Nanobody substitutions against a Faithunavirus KTSC domain-containing protein

The target is the KTSC domain-containing protein from Faithunavirus: MNANLRAYIAHTAKAHGWAVLKTEQDPVDKARGITVVAYTRGDTRIYVSWRGPYDVVTAVWDYCGPTQRFAYGSALTKALAVQQWLVR

The starting nanobody, numbered sequentially like the target: QVQLQESGGGLVQAGDSLRLSCAASGRTISDYTVGWFRQAPGKEREFVAASRKKTYYADSVKGRFTISRNNAKNTVYLQMNSLKPEDTAVYYCVAHEGSIYILMAGDDGDNYWGQGTQVTVSS

Here is the predicted structure of the unmutated complex.
């Protein structure tokens, strides 16, 4: 069990100048154990949806405007994509 | 729960337009996140468009496709313009009671899915 993958990503975000945005949590998602964490730096936002401490359900890189990227694959593969986005 | 049925697919030429419809029944979709996925033969199902307060499009369709809905008709639409052969796929309508980010994940257990409609674009 990787109990701290979310904490690891949060640490990386802080180390690379990302702030955590407060986002409204959807009550349907929350009842299913899903939370969305948003990181912001300049005009870029990264949204990571978590089911528990290590399961990345979605990850979206969103540059202010039309540019968006999505991470695909296993929970670990998506977490690695988020890591790469954060360290850039 | 909600049932979704796509229609409007068919065979068209490159450069043509097509409008897909997705009729919802069982529940009204006014508070749902709605979206579209597609799957070409031999490929994984891929995200196309999703809408709630915010609208997201896959890079490959931005500027060409438009998602919309008519809550009074309980219907979701995908307007597809400037079609290309690489748009050939089965198109699936999707609905989710929660956030747009969960719909975009495309997981079978989190979303309600239609049965699909075939779009074929010949060159």
């Amino acid at each position: 069990m990787n109990a701290n993958l979310r904490a690891y990503i949060a640490h990386t975000a802080k180390a690379h100048g990302w702030a955590v945005l407060k986002t409204e949590q959807d009550p349907v998602d929350k009842a299913r154990g899903i939370t969305v964490v948003a990181y912001t730096r300049g005009d870029t936002r990264i949204y990571v949806s978590w089911r528990g401490p290590y399961d990345v359900v979605t990850a979206v890189w969103d540059y202010c405007g039309p540019t968006q990227r999505f991470a695909y694959g296993s929970a670990l593969t998506k977490a690695l994509a988020v890591q790469q986005w954060l360290v850039r | 729960q909600v049932q979704l049925q796509e229609s409007g697919g068919g065979l068209v030429q490159a450069g043509d337009s097509l409008r897909l419809s997705c009729a919802a029944s069982g529940r009204t979709i006014s508070d749902y996140t709605v979206g579209w996925f597609r799957q070409a033969p031999g490929k994984e199902r891929e995200f196309v468009a999703a809408s709630r307060k915010k609208t997201y499009y896959a890079d490959s369709v931005k500027g060409r496709f438009t998602i919309s809905r008519n809550n009074a008709k309980n219907t979701v639409y995908l307007q597809m313009n400037s079609l290309k052969p690489e748009d050939t796929a089965v198109y699936y309508c999707v609905a989710h009671e929660g956030s747009i980010y969960i719909l975009m994940a495309g997981d079978d257990g989190d979303n309600y899915w239609g049965q699909g409609t075939q779009v074929t674009v010949s060159s």

All structures and effects on binding described here are computed predictions, not measurements.

Q: Which is predicted to bind more tightly, the Ser99 to Lys mutant or the parent sequence?

A: The parent sequence. In the binder's CDR3, Ser99 packs against target Asp26 and hydrogen bonds to target Asp29 through both backbone and side chain. Lysine might seem suited to these acidic neighbours, but the mutant has no reliable pose. Its long side chain probably cannot fit where the small hydroxyl does.

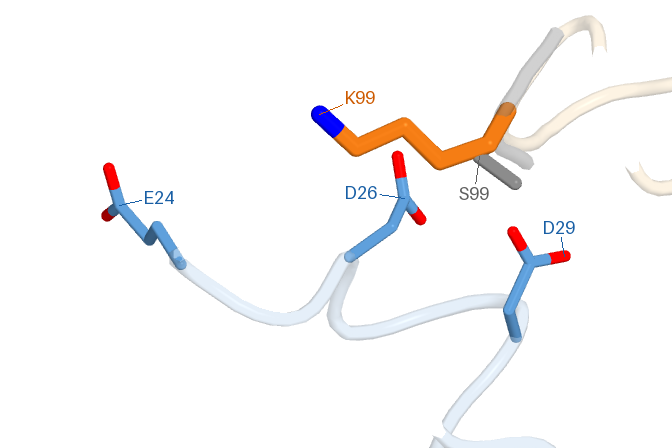
Ser99 to Lys near target Glu24, Asp26 and Asp29, with the old side chain gray, the new one orange and target residues blue. Dashes in these pictures mark polar contacts in a single prediction; the text follows the consensus of the predictions, so the two can differ.

Q: Would Ala58 to Thr help or hurt the modelled interaction?

A: Neither, really. This CDR2 alanine has no persistent target contact, and threonine only grazes target Phe70 and Tyr72, apparently too little to matter. The parent sequence stays.

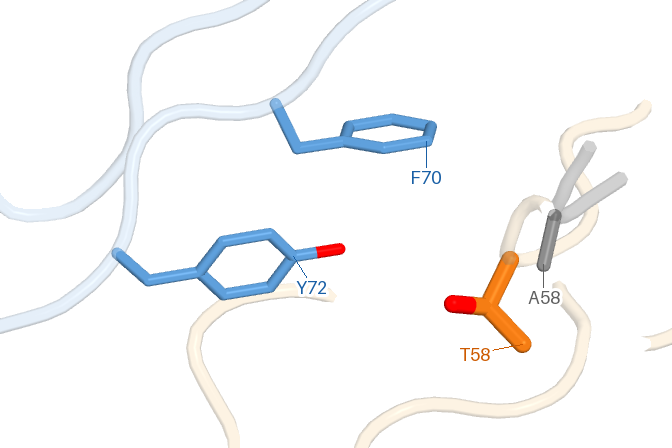
Ala58 to Thr near target Phe70 and Tyr72.

Q: Do Arg52 to Gly, Glu97 to Arg and Asp110 to Ser together improve, impair or maintain predicted binding?

A: They likely impair it. Binder Arg52 in CDR2 forms a salt bridge with target Asp26, and Asp110 in CDR3 forms one with target Arg51, while Glu97 only brushes target Val28. Glycine and serine lack the charges for those bridges, which may explain why no dependable pose emerges.

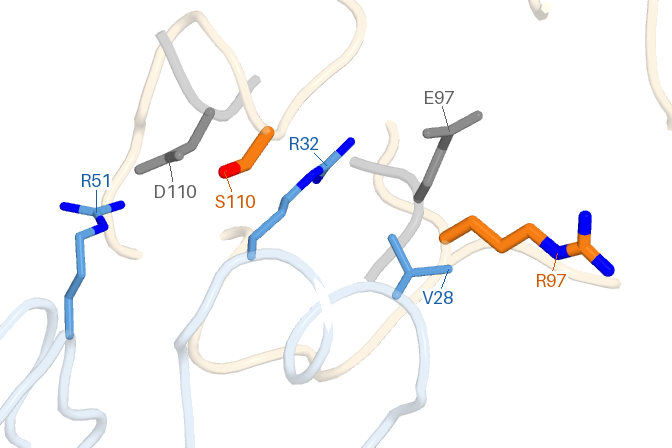
Asp110 to Ser and Glu97 to Arg near target Val28, Arg32 and Arg51.

Q: Should the combination of Lys54 to Arg, Gly98 to Gln and Tyr101 to Asn be avoided?

A: Yes, predicted binding drops and the placement becomes uncertain. The binder's CDR3 Tyr101 packs on target strand residues Val36, Tyr47 and Val60, with a backbone hydrogen bond to target Thr58. Small, polar asparagine would cover that hydrophobic patch poorly. However, changing Lys54, which pairs with target Asp62, or Gly98, which skims the target's Asp26 to Asp29 stretch, could also contribute.

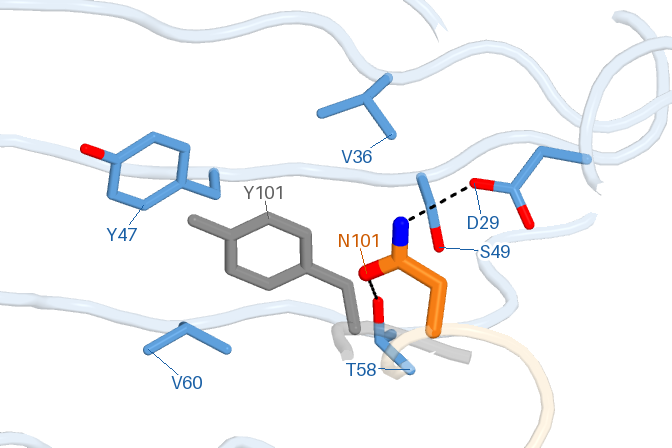
Tyr101 to Asn near target Val36, Tyr47, Thr58 and Val60.

Q: Is binding expected to survive Thr55 to Asp, Tyr57 to Asn, Ser99 to Ala and Tyr101 to Asp intact?

A: No, it weakens, with no convincing pose. Binder Thr55 and Tyr57 in CDR2 make only glancing contact around target Gln68. The likelier causes lie in CDR3, where alanine lacks the hydroxyl for target Asp29 and aspartate brings a charge to the hydrophobic patch.

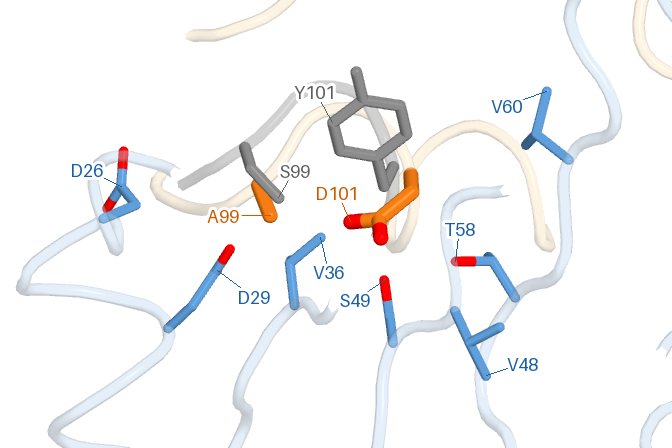
Tyr101 to Asp and Ser99 to Ala, laid onto the parent's pose, near target Asp26, Asp29, Val36 and Val60.

Q: Which has the tighter predicted binding, the parent sequence or a mutant with His96 to Ser, Ile102 to Ala and Asp110 to Tyr?

A: The parent sequence. Its His96 hydrogen bonds to target Asp29, Ile102 packs on target Asp29 and Ile34, and Asp110 pairs with target Arg51. The mutant shortens the first two side chains and neutralizes the third, and any of these could account for its uncertain pose.

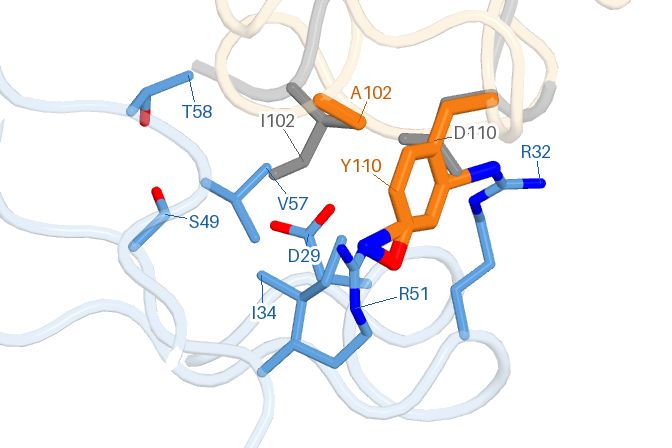
Asp110 to Tyr and Ile102 to Ala near target Asp29, Ile34 and Arg51.

Q: Would Tyr57 to Leu, Gly98 to Pro, Ser99 to Arg and Tyr101 to Ile help or hurt in the prediction?

A: They hurt, leaving no trustworthy pose. Binder residues 57 and 98 have little target contact to lose, though proline could distort CDR3. Arginine may crowd target Asp26 and Asp29, as lysine seems to, and isoleucine offers the hydrophobic patch no broad ring.

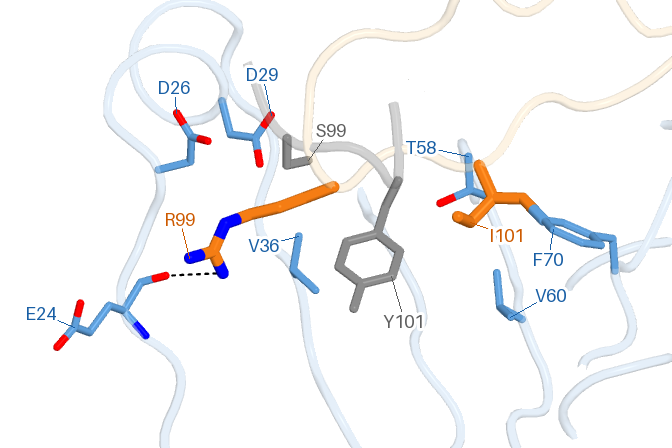
Tyr101 to Ile and Ser99 to Arg near target Asp26, Asp29, Val36 and Val60.

Q: Do Gly98 to Ser, Ile102 to Leu and Asp110 to Glu improve, impair or maintain computed binding?

A: They likely impair it, and the pose is unresolved. Leucine keeps the hydrophobic character used against target Ile34, glutamate keeps the charge used against target Arg51, and Gly98 contacts little. The contacts do not explain the loss, though glycine's backbone freedom may matter.

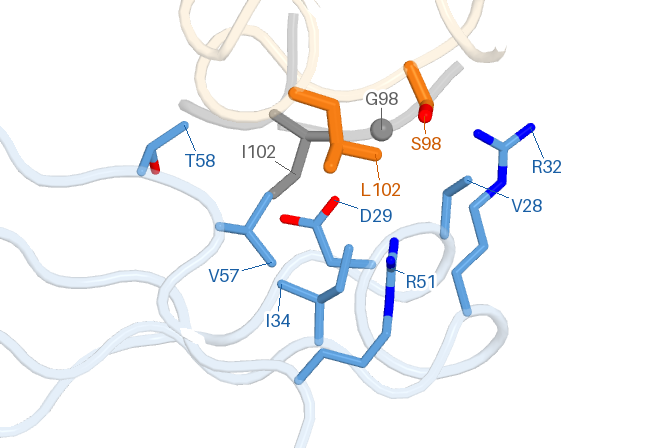
Ile102 to Leu and Gly98 to Ser near target Val28, Asp29 and Ile34.

Q: Should the set Asp59 to Ser, Ser99 to Thr, Tyr101 to Val and Asp110 to Tyr be avoided?

A: Yes, modelled binding falls, without a settled pose. Binder Asp59 only grazes target Gln68. More plausibly, threonine's extra methyl crowds target Asp29, valine underfills the hydrophobic patch, or losing the bridge to target Arg51 is costly.

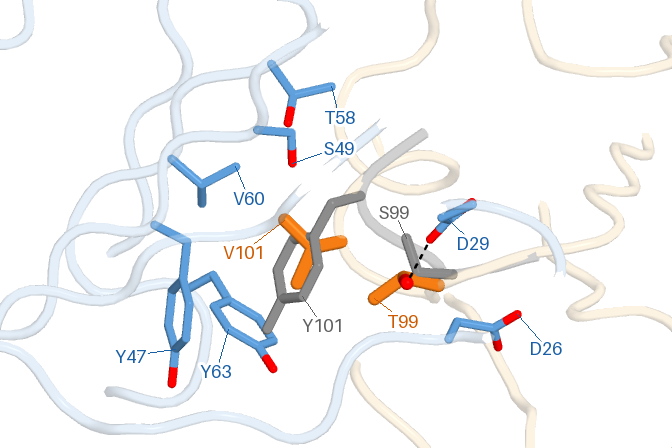
Tyr101 to Val and Ser99 to Thr near target Asp26, Asp29, Tyr47 and Val60.

Q: Does predicted binding survive Arg52 to His, Tyr56 to Thr and Gly98 to Ile intact?

A: No, it weakens and no clear pose forms. Binder Tyr56 in CDR2 packs on target Val60 and Gln68 and hydrogen bonds to target Asp62, a reach threonine probably cannot match. Mostly uncharged histidine is a poor partner for target Asp26, and isoleucine adds bulk at 98.

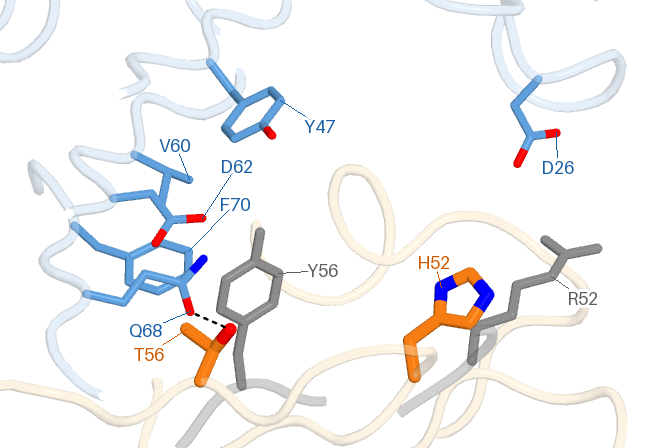
Tyr56 to Thr and Arg52 to His near target Asp26, Val60, Asp62 and Gln68.

Q: Which is expected to bind more tightly, a mutant with Ala58 to Thr, Asp59 to Phe and Met104 to Pro, or the parent sequence?

A: The mutant, which becomes the parent sequence. The pose shifts. Binder Thr58 hydrogen bonds to target Gln68. Where Asp59 only brushed that glutamine, Phe59 packs on target Gly65 and Pro66 and makes a backbone hydrogen bond with target Cys64. In CDR3, Pro104 gives up methionine's packing on target Phe70 and lightly touches target Thr58.

Framework Phe37 now packs on target Phe70, while framework Phe47 leaves it to pack on target Tyr63 and bond through its backbone to target Gln68. Binder Tyr56 loses its packing on that glutamine. An aromatic ring plausibly suits the exposed glycine and proline, but no substitution can take sole credit, and Thr58 alone is neutral.

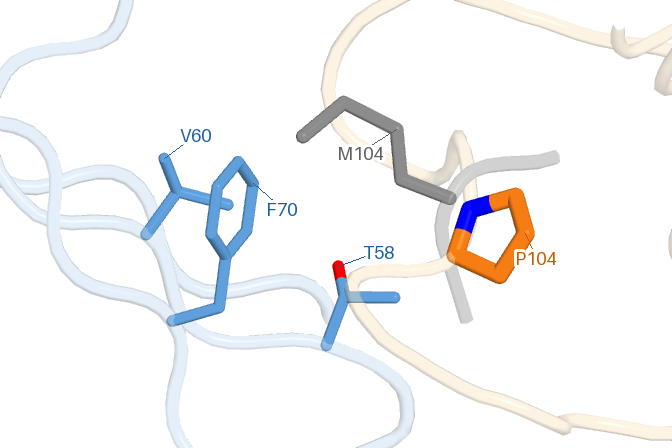
Met104 to Pro near target Thr58, Val60 and Phe70.

Q: Would Thr58 to Ala, Gly98 to Ser, Gly106 to Tyr and Asp110 to Lys help or hurt the computed interaction?

A: They hurt greatly, and no credible pose remains. Alanine cannot keep the hydrogen bond from binder Thr58 to target Gln68. The other positions have little or no target contact in this parent, so replacing the two glycines may act through the shape of CDR3.

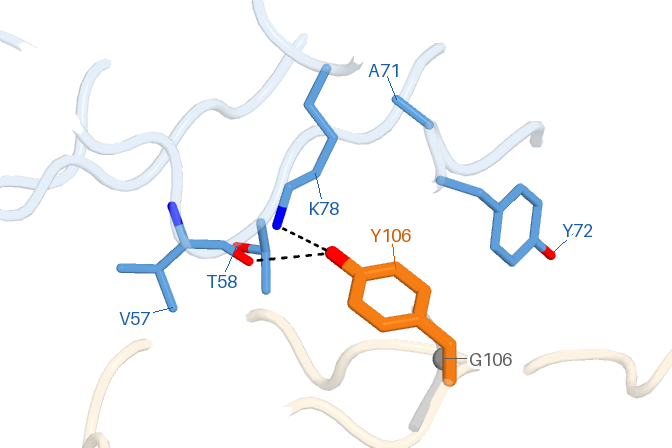
Gly106 to Tyr near target Val57, Ala71, Tyr72 and Lys78.

Q: Do Ser99 to Asn, Ile100 to Val and Ala105 to Lys improve, impair or maintain predicted binding?

A: They likely impair it. Binder Asn99 keeps the backbone bond to target Asp29 but loses serine's side-chain bond and its packing on target Asp26. Val100 loses isoleucine's packing and backbone bond with target Tyr63, and position 105 has no lasting contact either way. Binder Tyr101 also loses its bond to target Thr58, and Ile102 leaves target Ile34. New packing on target Val28, Cys64 and Gln68 apparently does not make up for the loosened CDR3.

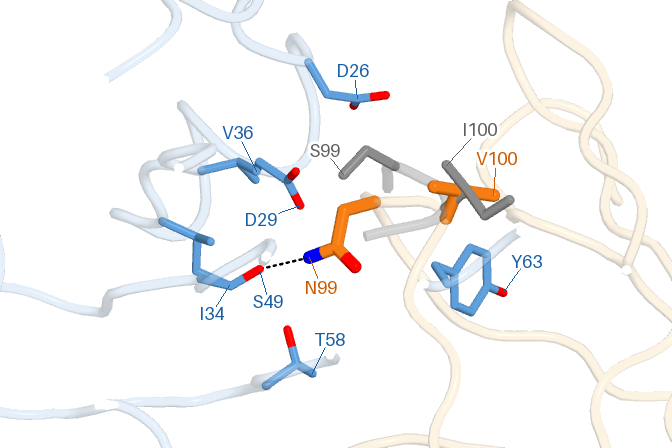
Ser99 to Asn and Ile100 to Val near target Asp26, Asp29 and Tyr63.

Q: Should Ile102 to Leu be avoided?

A: No, it boosts predicted binding and joins the parent sequence. Both side chains pack on target Ile34. Binder Tyr101 gains packing on target Thr23, while Glu97 loses a backbone bond to target Arg32 and Ile100 stops packing on target Tyr63. These exchanges do not clearly explain the gain, though leucine's branching may fit better. Its earlier showing came with two other substitutions and a different parent.

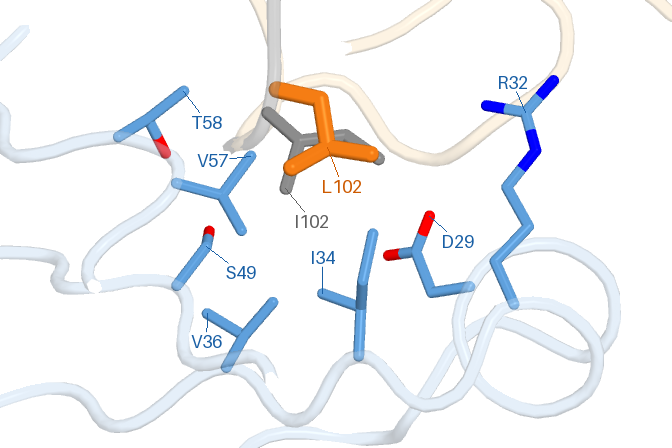
Ile102 to Leu near target Ile34, Val36 and Val57.

Q: Does modelled binding survive Arg52 to Lys intact?

A: Yes, it is about the same. Lysine preserves the salt bridge to target Asp26, suggesting that either long, positive side chain serves. The parent sequence keeps arginine.

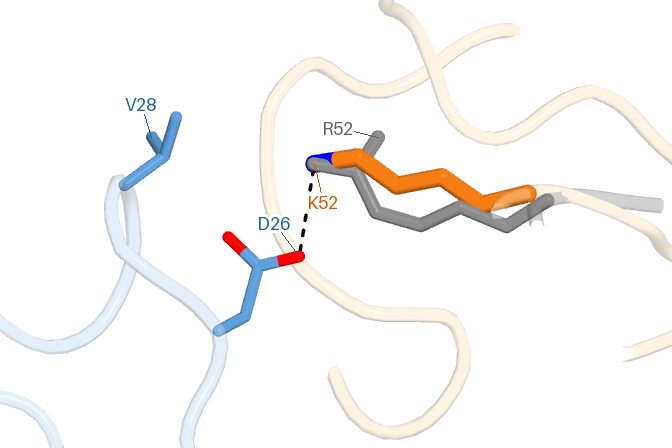
Arg52 to Lys near target Asp26 and Val28.

Q: Which is predicted to bind more tightly, the parent sequence or a mutant with Asp31 to Thr, Glu97 to Arg, Ile100 to Met and Asp110 to Glu?

A: The mutant, and its substitutions are kept. Binder Met100 retains the backbone bond to target Tyr63 and adds packing on it, perhaps because methionine is longer and more flexible. CDR1 position 31 makes no regular contact before or after. Yet the parent's Glu97 and Asp110 both lose salt bridges to target Arg32, Arg97 puts a like charge beside it, and Tyr101 leaves target Thr23. The contacts explain this gain only partly.

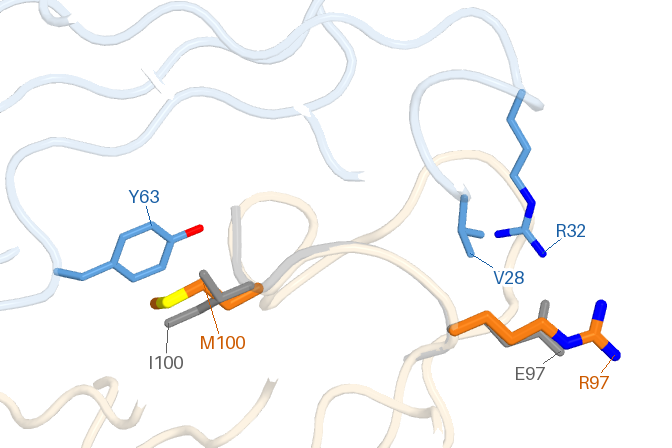
Glu97 to Arg and Ile100 to Met near target Val28, Arg32 and Tyr63.

This mutant is the best design overall, with a confidently modelled interface and far better predicted binding than the start: QVQLQESGGGLVQAGDSLRLSCAASGRTISTYTVGWFRQAPGKEREFVAASRKKTYYTFSVKGRFTISRNNAKNTVYLQMNSLKPEDTAVYYCVAHRGSMYLLPAGDDGENYWGQGTQVTVSS

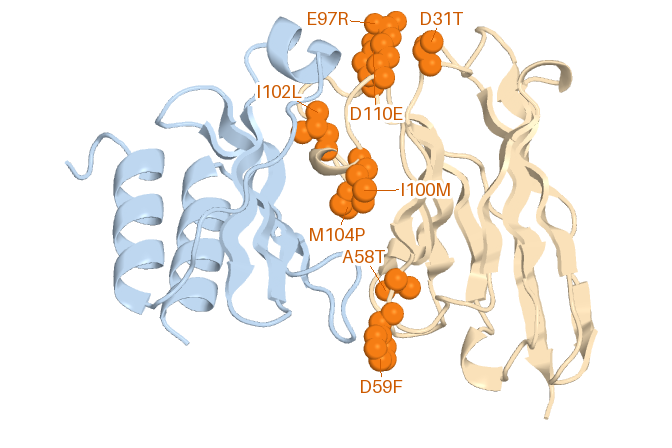
The final complex, with the target pale blue, the binder pale orange and side chains that differ from the start as orange spheres.

The predictions favor a binder whose CDR3 lies against the target's strands. It has serine at 99 for target Asp26 and Asp29, methionine at 100 for target Tyr63, tyrosine at 101 for target Val36, Tyr47 and Tyr63, and leucine at 102 for target Ile34 and Val57. Backbone hydrogen bonds from binder residues 100, 101 and 103 secure this stretch.

Around the target's Tyr63 to Tyr72 segment, they favor the binder's Thr58, Phe59 and Pro104 as a set, supported by framework Phe37 and Phe47. Binder position 52 suits arginine or lysine opposite target Asp26, and binder Asp108 pairs with target Arg32.

They disfavor lysine at binder position 99. Other replacements of Ser99, and any of Gly98 or Tyr101, also look risky, although these appear only in combinations.